# Case Study: A Helical Minibinder against a DUF3277 Domain-Containing Protein

The target is a DUF3277 domain-containing protein from Enterobacteriaceae: MGTYSFMDVTASLVGPTGVIDLGAGSANGDAGIKVEMAGPKNTMTVGIDGEVMHNLSPAKNGSITVTLMKTSPVNKKLMQAYNAQTLSSAMWGRNTIVVRNTSSGDLVSASGVAFSQLPANSNGKDAGTMDWKFDCGKIDQQLGEF

The starting binder is a 91-residue minibinder: SIIRRKYKKEAKKLLKEVKKELEELENNKDDKKELKKILKKQEKIIKLMLKIVNSEKVEALKVYLKDVKEDLSYEWVKYLYGNIKQVFDEL

Predicted complex (target, then binder):
């Protein structure tokens, strides 16, 4: 029986504006770090007689969402990186994100990474969270075991 | 440890060389031969840093290096230098 803890999750963004820590210790929100592929790897074409053709997608693009508490100091670092990178198309989409779980050996590597949009910035009764979404040109995942 | 300090000293020396070579290349940014030479030194620095610590940051530098190899330019080599320097200074 393995044990999971977010304290074993390390993550960093490396890009034209520098290196930013995103993993445990960043005042992460409950949703933590989510890695999603953009679309299905397989689609099926079914003929009128029920014959099936599989279509294998070569796409490896997806997204990473990093949820931070509104009070996290990492929000300012990400905002500064966003602002700097929007000033030049030469910088845009040129980040790398790596996420590791040191307990399992899980490794996620994302390249061709751009900020998707600024997170919603809510000032309600509760502080809430800041959800930083990144569009990734290529995501490679390797799963270990706990 | 003594071995860790040796790797760190070698990596620091190479970082200084890369910085100087990038400064000298500023007036001839299209020199692909010189850019490849600098990139090979940066790859060696990343390998030395892996011997010191195998962290997600050093793994990210490896991935970033691979991207720079595929789309070689002065600006990408310079960005990689800045990232290596920042991670190295945290060791």
């Amino acid at each position: 029986m393995g044990t999971y803890s977010f304290m074993d999750v390390t993550a960093s963004l490396v890009g034209p504006t520098g290196v930013i820590d995103l993993g445990a210790g960043s005042a992460n929100g409950d949703a933590g770090i989510k890695v999603e592929m953009a679309g299905p790897k397989n689609t099926m074409t079914v003929g009128i007689d029920g014959e099936v053709m599989h279509n294998l997608s070569p796409a490896k693009n997806g997204s990473i969402t990093v949820t931070l508490m509104k009070t996290s100091p990492v929000n300012k670092k990400l905002m500064q990186a966003y602002n700097a990178q929007t000033l030049s198309s030469a910088m845009w989409g040129r980040n790398t994100i790596v996420v590791r779980n040191t307990s399992s050996g899980d490794l996620v590597s994302a390249s061709g990474v751009a900020f998707s949009q600024l997170p919603a910035n809510s000032n309600g009764k509760d502080a809430g969270t800041m959800d930083w979404k990144f569009d990734c040109g290529k995501i490679d995942q390797q799963l270990g075991e706990f | 440890s003594i071995i860790r300090r040796k790797y760190k000293k070698e990596a620091k020396k190479l970082l200084k060389e890369v910085k100087k070579e990038l400064e000298e290349l500023e007036n001839n940014k299209d020199d692909k031969k010189e850019l490849k030479k600098i990139l090979k030194k940066q790859e060696k620095i990343i390998k030395l840093m892996l011997k010191i610590v195998n962290s997600e940051k050093v793994e990210a530098l490896k991935v970033y290096l691979k991207d720079v190899k595929e789309d070689l330019s002065y600006e990408w080599v310079k960005y990689l230098y800045g990232n290596i320097k920042q991670v190295f200074d945290e060791l």

Every structure and every verdict on binding below was computed by structure prediction; none was measured.

## 1. E59D/Q86N/V87T

This variant made three swaps, one on helix 3 and two on helix 4 of the binder. In the parent sequence, E59 lay against the target's V98 and L107. Q86 used its side chain to hydrogen-bond the backbone of the target's V19 and also packed against that residue, which V87 covered as well.

The variant was predicted to diminish binding greatly, so the parent sequence was kept. D59 formed a salt bridge with the target's R100, but N86 held no lasting contact and T87 only grazed V19. Binder residue N54 also lost its backbone hydrogen bond to R100. A plausible reason is the weakened grip on V19, since asparagine is shorter than glutamine and threonine is more polar than valine. The three swaps were not separated.

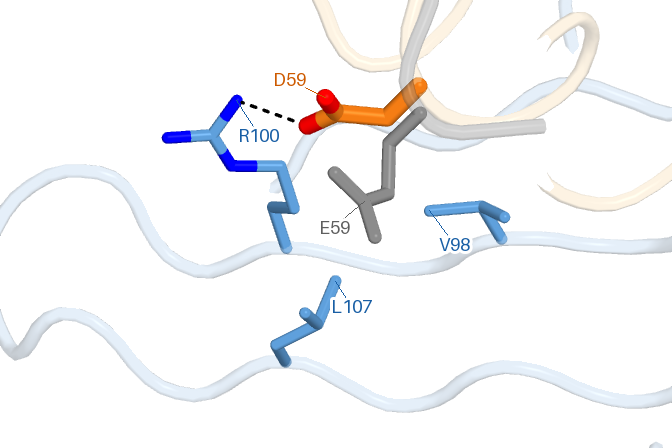
Close-up of E59D with the target's V98, R100 and L107; the old side chain is gray, the new one orange and the target's residues blue. Dashes in these pictures mark polar contacts in a single prediction; the text counts only contacts that most of the models share.

## 2. E56Y/D67L

Both swaps sat on helix 3. E56 was a busy residue: it hydrogen-bonded the target's T10 and S12 and packed across T10, A11, S12, V98 and R100, although its negative charge lay close to that of the target's D21. D67 made only light contact with T96, S111 and G112.

Binding was predicted to be greatly diminished, and the parent sequence stayed in place. Y56 still packed on T10 and A11 and gained a hydrogen bond to D21, while L67 settled against T96 and S111. Missing were the hydrogen bonds from position 56 to T10 and S12, and N54 again lost its backbone bond to R100. The lost polar contacts may have outweighed the added packing, but the pair of swaps cannot be untangled here.

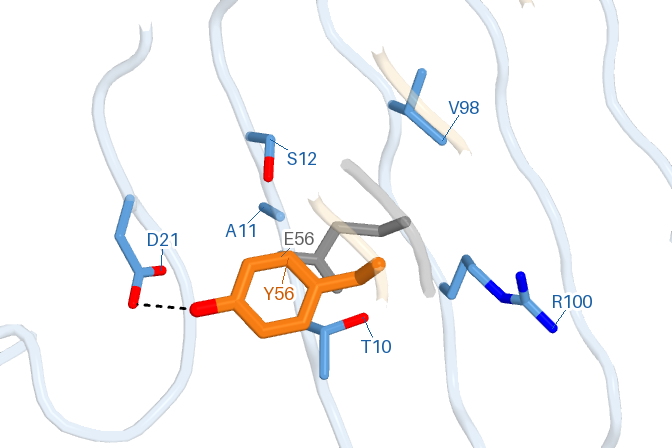
Close-up of E56Y with the target's T10, A11, S12, D21, V98 and R100.

## 3. E56L/L61T/N83E

Here E56, with the contacts just described, became leucine. L61, also on helix 3, had only brushed the target's V14. On helix 4, N83 packed on V14 and V19, and its side chain hydrogen-bonded the backbone of G15.

This variant was predicted to diminish binding greatly, and it was not carried forward. The model could not place it dependably on the target, so no new contacts can be read. One possible reason is that E56L removed a charged, hydrogen-bonding side chain from a polar patch, but L61T and N83E were changed at the same time and could share the blame.

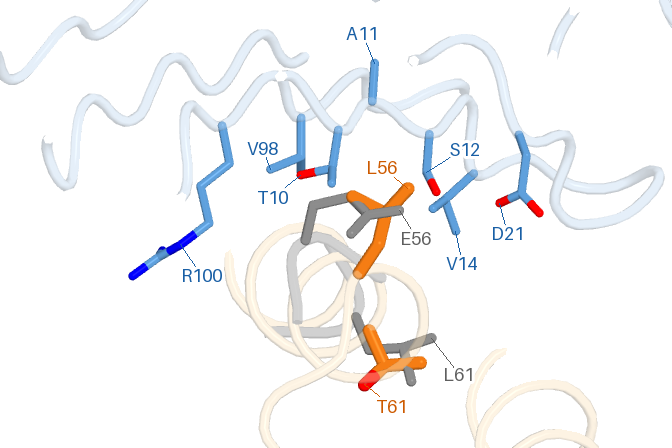
Close-up of E56L and L61T with the target's T10, A11, S12, V14, D21, V98 and R100.

## 4. E56L

This variant made the leucine swap at position 56 alone. The starting point was the same glutamate, bonded to the target's T10 and S12 and packed over their neighbors.

On its own, the swap was still predicted to diminish binding greatly, and the parent sequence was retained. L56 kept no lasting contact with the target. Around it, K57 lost its salt bridge with D21, N54 lost its backbone bond to R100, and A60 came away from V14. L61 and V63 gained packing on V14 and V98, and D67 gained a hydrogen bond to T96. Leucine cannot form side-chain hydrogen bonds, which probably explains much of the loss beside T10 and S12.

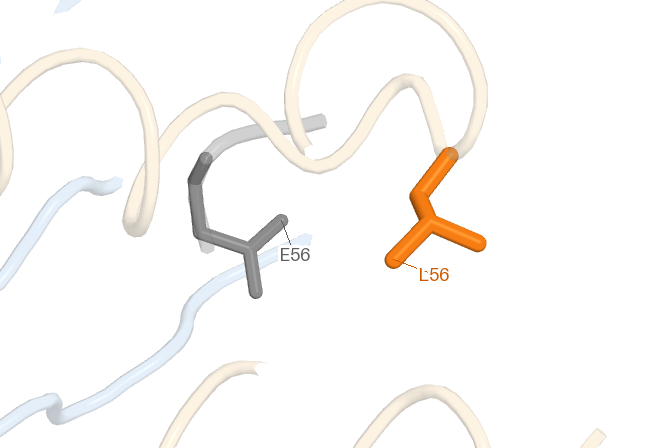
Close-up of E56L, with the old binder laid onto the new pose; no target residue is close enough to be drawn.

## 5. K57E/A60E/V63I

Three helix 3 positions changed together. K57 packed on the target's V19 and formed a salt bridge with D21. A60 nestled against V14 and V98, and V63 against T96.

The prediction was again a large drop in binding, and the swaps were dropped. No dependable placement emerged, so the new contacts are unknown. Charge offers a likely reason: K57E set a negative side chain where a positive one had paired with D21, and A60E brought another charge to a spot lined by valines. V63I was the mildest change chemically, but its own effect was not isolated.

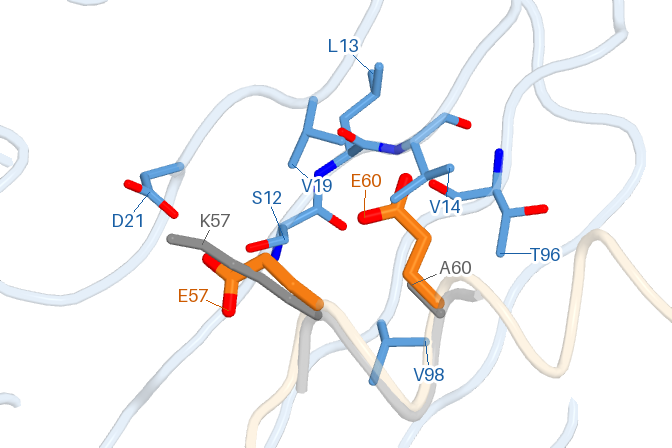
Close-up of A60E and K57E, the variant laid onto the earlier design's pose, with the target's S12, L13, V14, V19, D21, T96 and V98.

## 6. W76M

W76, on helix 4, packed against R94, a residue in one of the target's loops. The swap replaced this large aromatic side chain with a slimmer, flexible one.

It was predicted to boost binding, and W76M became part of the parent sequence. M76 still packed on R94, so the original contact survived. Y64 of the binder now packed on R94 and N95 too, while V87 lost its contact with V19. The smaller side chain may have left room for Y64 to approach R94.

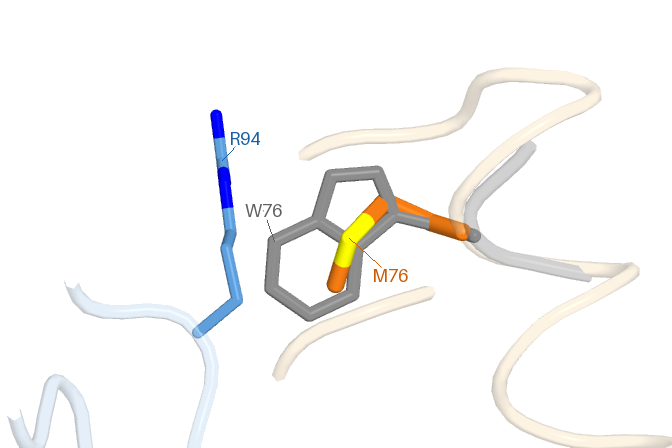
Close-up of W76M with the target's R94.

## 7. V63L

V63 packed on the target's T96 from helix 3. Leucine is also hydrophobic but slightly larger.

In this parent sequence, the swap was predicted to diminish binding, and it was set aside. L63 itself reached further, packing on T96, S109 and A110, and V87 regained V19. Elsewhere, however, Y64 lost both its packing on R94 and its side-chain hydrogen bond to the backbone of R94, and K57 no longer packed on V19. The extra bulk at position 63 may have disturbed these neighbors, so a better local contact did not bring a better overall prediction.

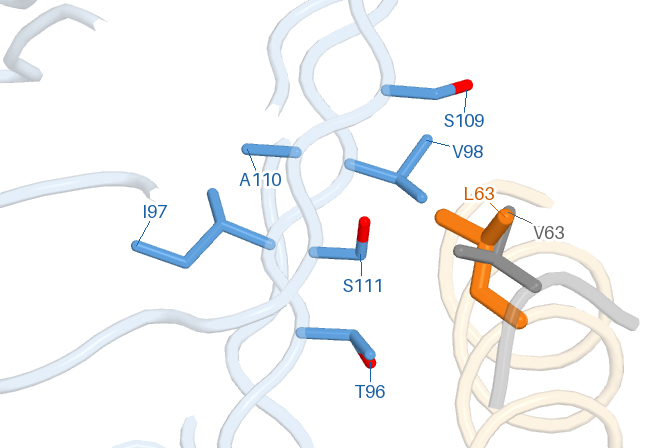
Close-up of V63L with the target's T96, I97, V98, S109, A110 and S111.

## 8. Y64L/D67S/N83T

Y64 packed on the target's V14, G15, R94 and N95, with its side chain hydrogen-bonded to the backbone of R94. D67 lightly touched T96, S111 and G112. N83 packed on V14 and V19 and hydrogen-bonded the backbone of G15 through its side chain.

Binding was predicted to fall greatly, leaving the parent sequence unchanged. L64 merely skimmed V14, R94 and T96, S67 touched only S111, and T83 kept its packing on V14 but not its other contacts. The likely cost was the combined loss of packing and hydrogen bonds at 64 and 83, though no single swap can be held responsible.

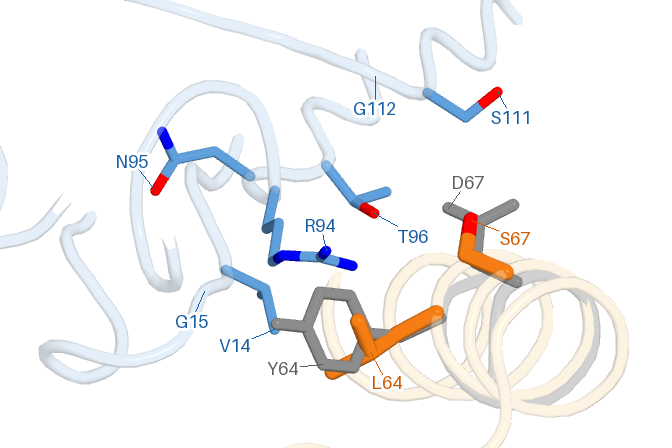
Close-up of Y64L and D67S with the target's V14, G15, R94, N95, T96, S111 and G112.

## 9. S55D/K57M

S55, in the loop before helix 3, sat at the edge of the target's R100. K57 packed on V19 and paired with D21. The variant placed a negative charge at 55 and removed the positive one at 57.

It was predicted to diminish binding, so neither swap was adopted. D55 found no lasting contact, even with R100 nearby, while M57 still packed on V19. E56 lost its hydrogen bond to S12 and its packing on A11 and S12. Y79 gained a side-chain hydrogen bond to the backbone of A90, and D67 gained one to T96. Losing the charge pair with D21 could have contributed, but this variant alone cannot show which swap mattered.

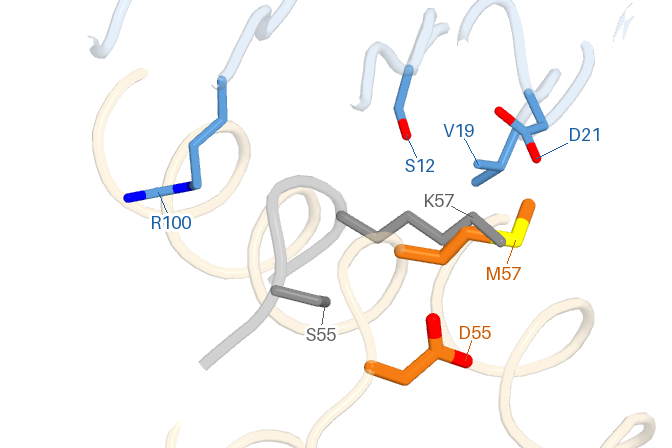
Close-up of K57M and S55D with the target's S12, V19, D21 and R100.

## 10. K57M

This variant kept S55 and made only the swap at 57, again giving up the lysine's salt bridge with D21 for an uncharged side chain.

Predicted binding was essentially unchanged, and the parent sequence kept its lysine. M57 packed on both V19 and D21. E56 lost the same contacts with A11 and S12 as before, but now formed a salt bridge with R100, which may have compensated. Set beside the previous variant, this result points to S55D as the more costly swap there, although the contacts do not show why.

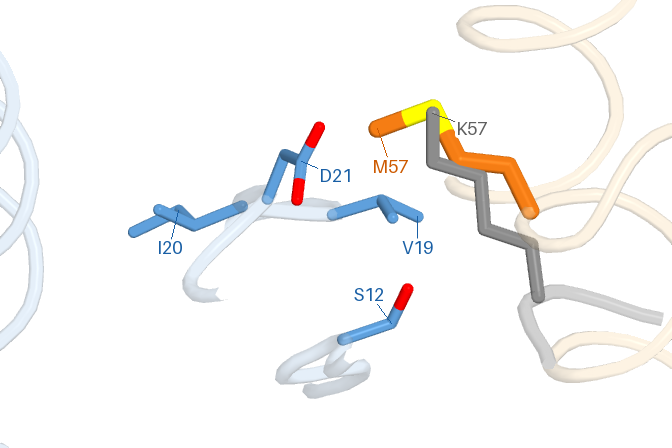
Close-up of K57M with the target's S12, V19, I20 and D21.

## 11. N54L/E59D/Y64A

N54 gave a backbone hydrogen bond to the target's R100. In this parent sequence E59 packed on V98 and L107 and formed a salt bridge with R100, while Y64 covered V14, G15, R94 and N95 and bonded the backbone of R94.

The three swaps together were predicted to leave binding about the same, and they were not carried forward. L54 packed on R100 without the backbone bond. D59 kept the salt bridge and the contact with V98. A64 barely met V14 and T96, while V87 regained V19. The preserved charge pair at 59 may have helped offset what was lost at 64, but gains and losses within the group cannot be assigned.

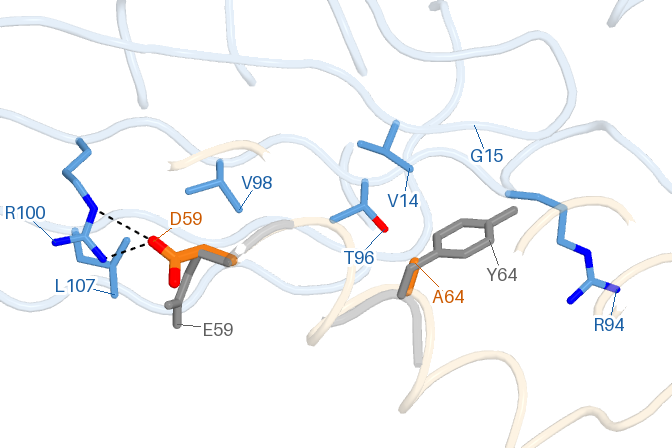
Close-up of Y64A and E59D with the target's V14, G15, R94, T96, V98, R100 and L107.

## 12. Y64F/Y79S

Y64 made the contacts described above. Y79, on helix 4, packed on the target's P16 and M91. One swap removed only a hydroxyl group; the other replaced a large aromatic side chain with a small polar one.

The pair was predicted to boost binding, and both swaps entered the parent sequence. F64 packed on V14, G15 and P16. S79 stayed against P16 and added a side-chain hydrogen bond to its backbone. D67 now formed a salt bridge and a backbone hydrogen bond with R94, and D71 added a backbone hydrogen bond to the same residue. K57 lost its packing on V19. Perhaps R94, no longer held by Y64, was freer to pair with the acidic residues. How much each swap contributed remains open.

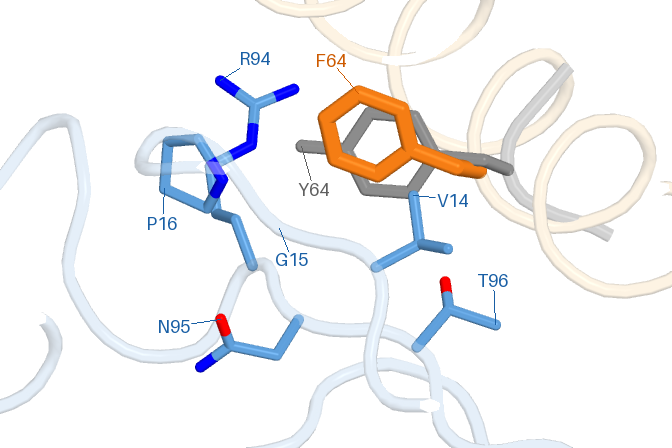
Close-up of Y64F with the target's V14, G15, P16, R94, N95 and T96.

## 13. I2F

I2 lay on helix 1 and had no lasting contact with the target. The swap made it larger and aromatic.

There was no real change in predicted binding, and I2 was retained. F2 did not touch the target either. K57 recovered its packing on V19, but this brought no predicted gain. The small effect is unsurprising for a position away from the interface.

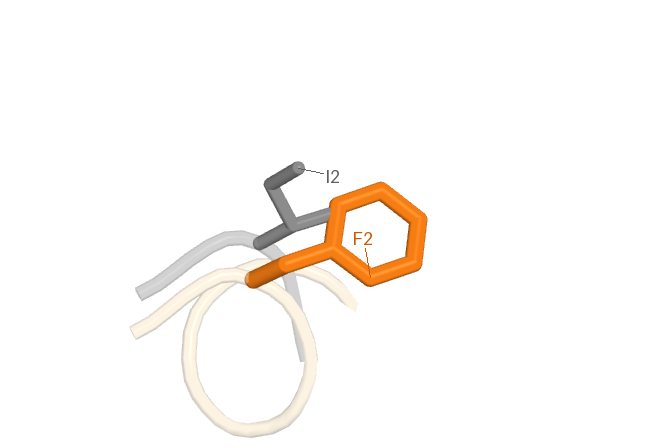
Close-up of I2F; no target residue is close enough to be drawn.

## 14. N83W

N83 packed on the target's V14, G18 and V19, and its side chain hydrogen-bonded the backbone of G15. Tryptophan is far larger.

The swap was predicted to diminish binding greatly, and N83 stayed. The model found no dependable placement for the variant, so its contacts cannot be described. The likeliest reason is size: a compact polar side chain was exchanged for a bulky one at a closely packed position.

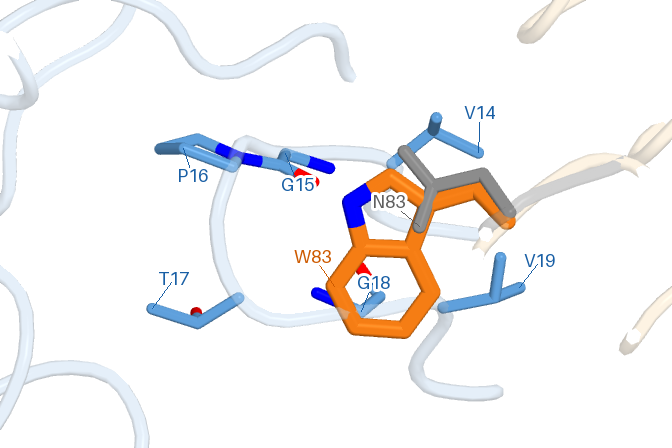
Close-up of N83W, the variant laid onto the earlier design's pose, with the target's V14, G15, P16, T17, G18 and V19.

## 15. A60W/Q86L

A60 packed on V14 and V98 from helix 3. Across on helix 4, Q86 packed on V19 and hydrogen-bonded its backbone through the side chain.

Together the swaps were predicted to reduce binding greatly, and neither was kept. Once more, the placement was too uncertain for contacts to be read. Tryptophan was probably too large for the space alanine had occupied, while leucine could not replace glutamine's hydrogen bond. Either change might have been enough; the variant does not say.

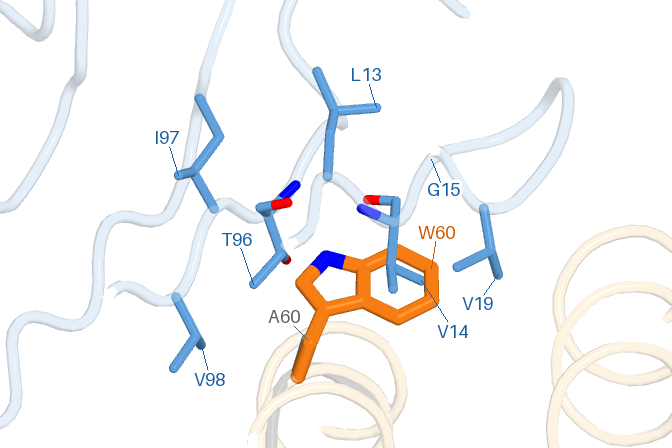
Close-up of A60W, the variant laid onto the earlier design's pose, with the target's L13, V14, G15, V19, T96, I97 and V98.

## 16. N54D/S55T/V63L

N54 held R100 through a backbone hydrogen bond, S55 grazed the same residue, and V63 packed on T96. The swaps added a negative charge at 54, a methyl group at 55 and a larger hydrophobic side chain at 63.

This variant was predicted to boost binding, and all three swaps joined the parent sequence. D54 kept the backbone bond and added a salt bridge with R100. T55 still made only light contact, while L63 packed on T96 and S109. A60 gained a backbone hydrogen bond to T96, and D67 gained packing on R94. Opposite charges at D54 and R100 offer a sensible reason, but the credit belongs to the group. V63L had looked unfavorable in an earlier parent sequence, so its effect may depend on its surroundings.

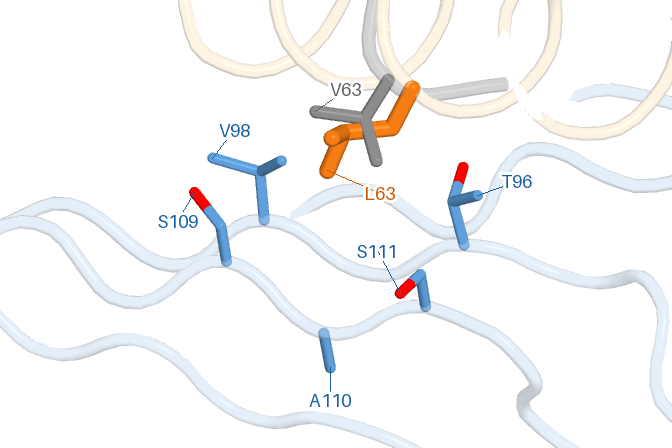
Close-up of V63L with the target's T96, V98, S109, A110 and S111.

## 17. K57Y

K57 now touched the target mainly through its salt bridge with D21. Tyrosine offered an aromatic ring and a hydroxyl group in place of the positive charge.

Predicted binding was greatly diminished, and the lysine remained. Yet Y57 packed on S12, V19 and D21 and hydrogen-bonded D21, while E56 lost its bond to S12. These contacts do not explain so large a drop. Lost charge alone is a poor explanation too, because K57M had been predicted to be neutral in an earlier parent sequence.

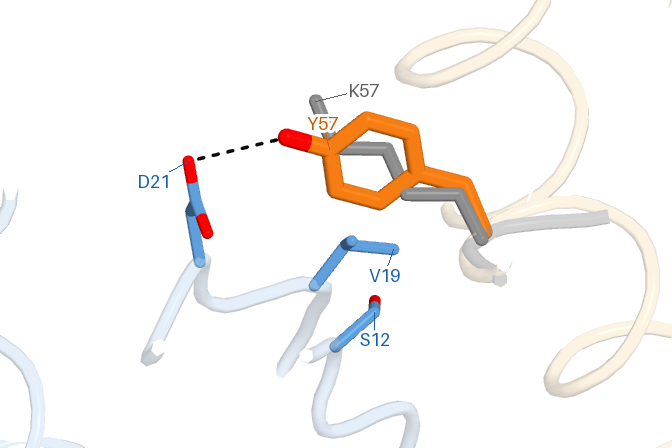
Close-up of K57Y with the target's S12, V19 and D21.

## 18. T55N

T55 only skimmed the target's R100. The swap put a polar amide in its place.

The prediction was about level with the parent sequence, which therefore kept T55. N55 made the same light contact with R100. With so little changed at the interface, a neutral result is reasonable.

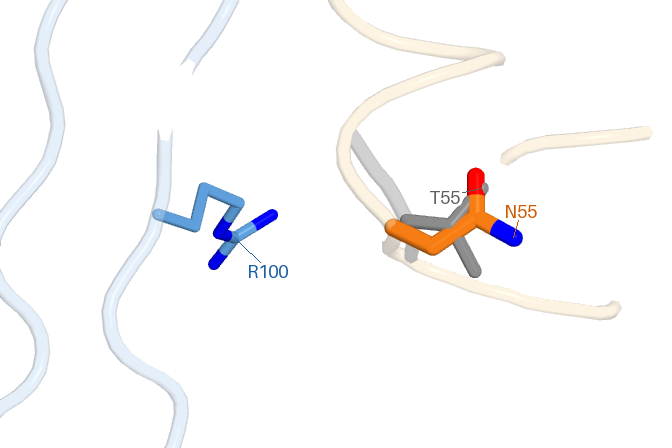
Close-up of T55N with the target's R100.

## What this target wants from a binder

The best design overall was the parent sequence left after the last variant, carrying N54D, S55T, V63L, Y64F, W76M and Y79S. It was predicted to bind far better than the starting design: SIIRRKYKKEAKKLLKEVKKELEELENNKDDKKELKKILKKQEKIIKLMLKIVDTEKVEALKLFLKDVKEDLSYEMVKSLYGNIKQVFDEL

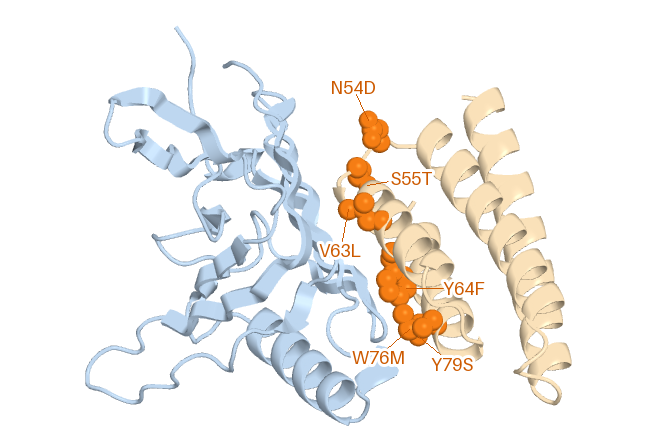
The whole final complex, with the target pale blue, the binder pale orange and the side chains that differ from the start shown as orange spheres.

The predictions favor a binder that matches the target's charges at the edges and packs neatly between them. R100 suits an acidic partner: D54 supplied one in the final design, though its separate benefit was not tested. R94 was met by D67 and D71, with M76 packed alongside. At position 76, methionine was favored over tryptophan.

E56 was the clearest requirement. Leucine alone was predicted to be very costly there, and tyrosine did poorly alongside D67L. The advice is to keep a glutamate facing T10 and S12, despite the nearby D21. At 57, lysine pairs with D21 and methionine was tolerated, but tyrosine was not. A glutamate there is best avoided on charge grounds, although it was tried only in a group.

Around V14, V19 and V98, compact side chains with the right polar groups were favored. N83 should stay, since tryptophan alone was predicted to be very harmful. Q86, which bonds the backbone of V19, and the small A60 also look worth keeping, but the evidence against their replacements comes from combined swaps. Phenylalanine at 64 and serine at 79 worked as a pair near P16, and leucine at 63 was favored only in the later setting.

Position 55 accepted serine, threonine or asparagine, while aspartate was suspect. Position 2 offered little leverage. The broader lesson is to judge the whole interface: several swaps gained contacts locally and were still predicted to bind less well.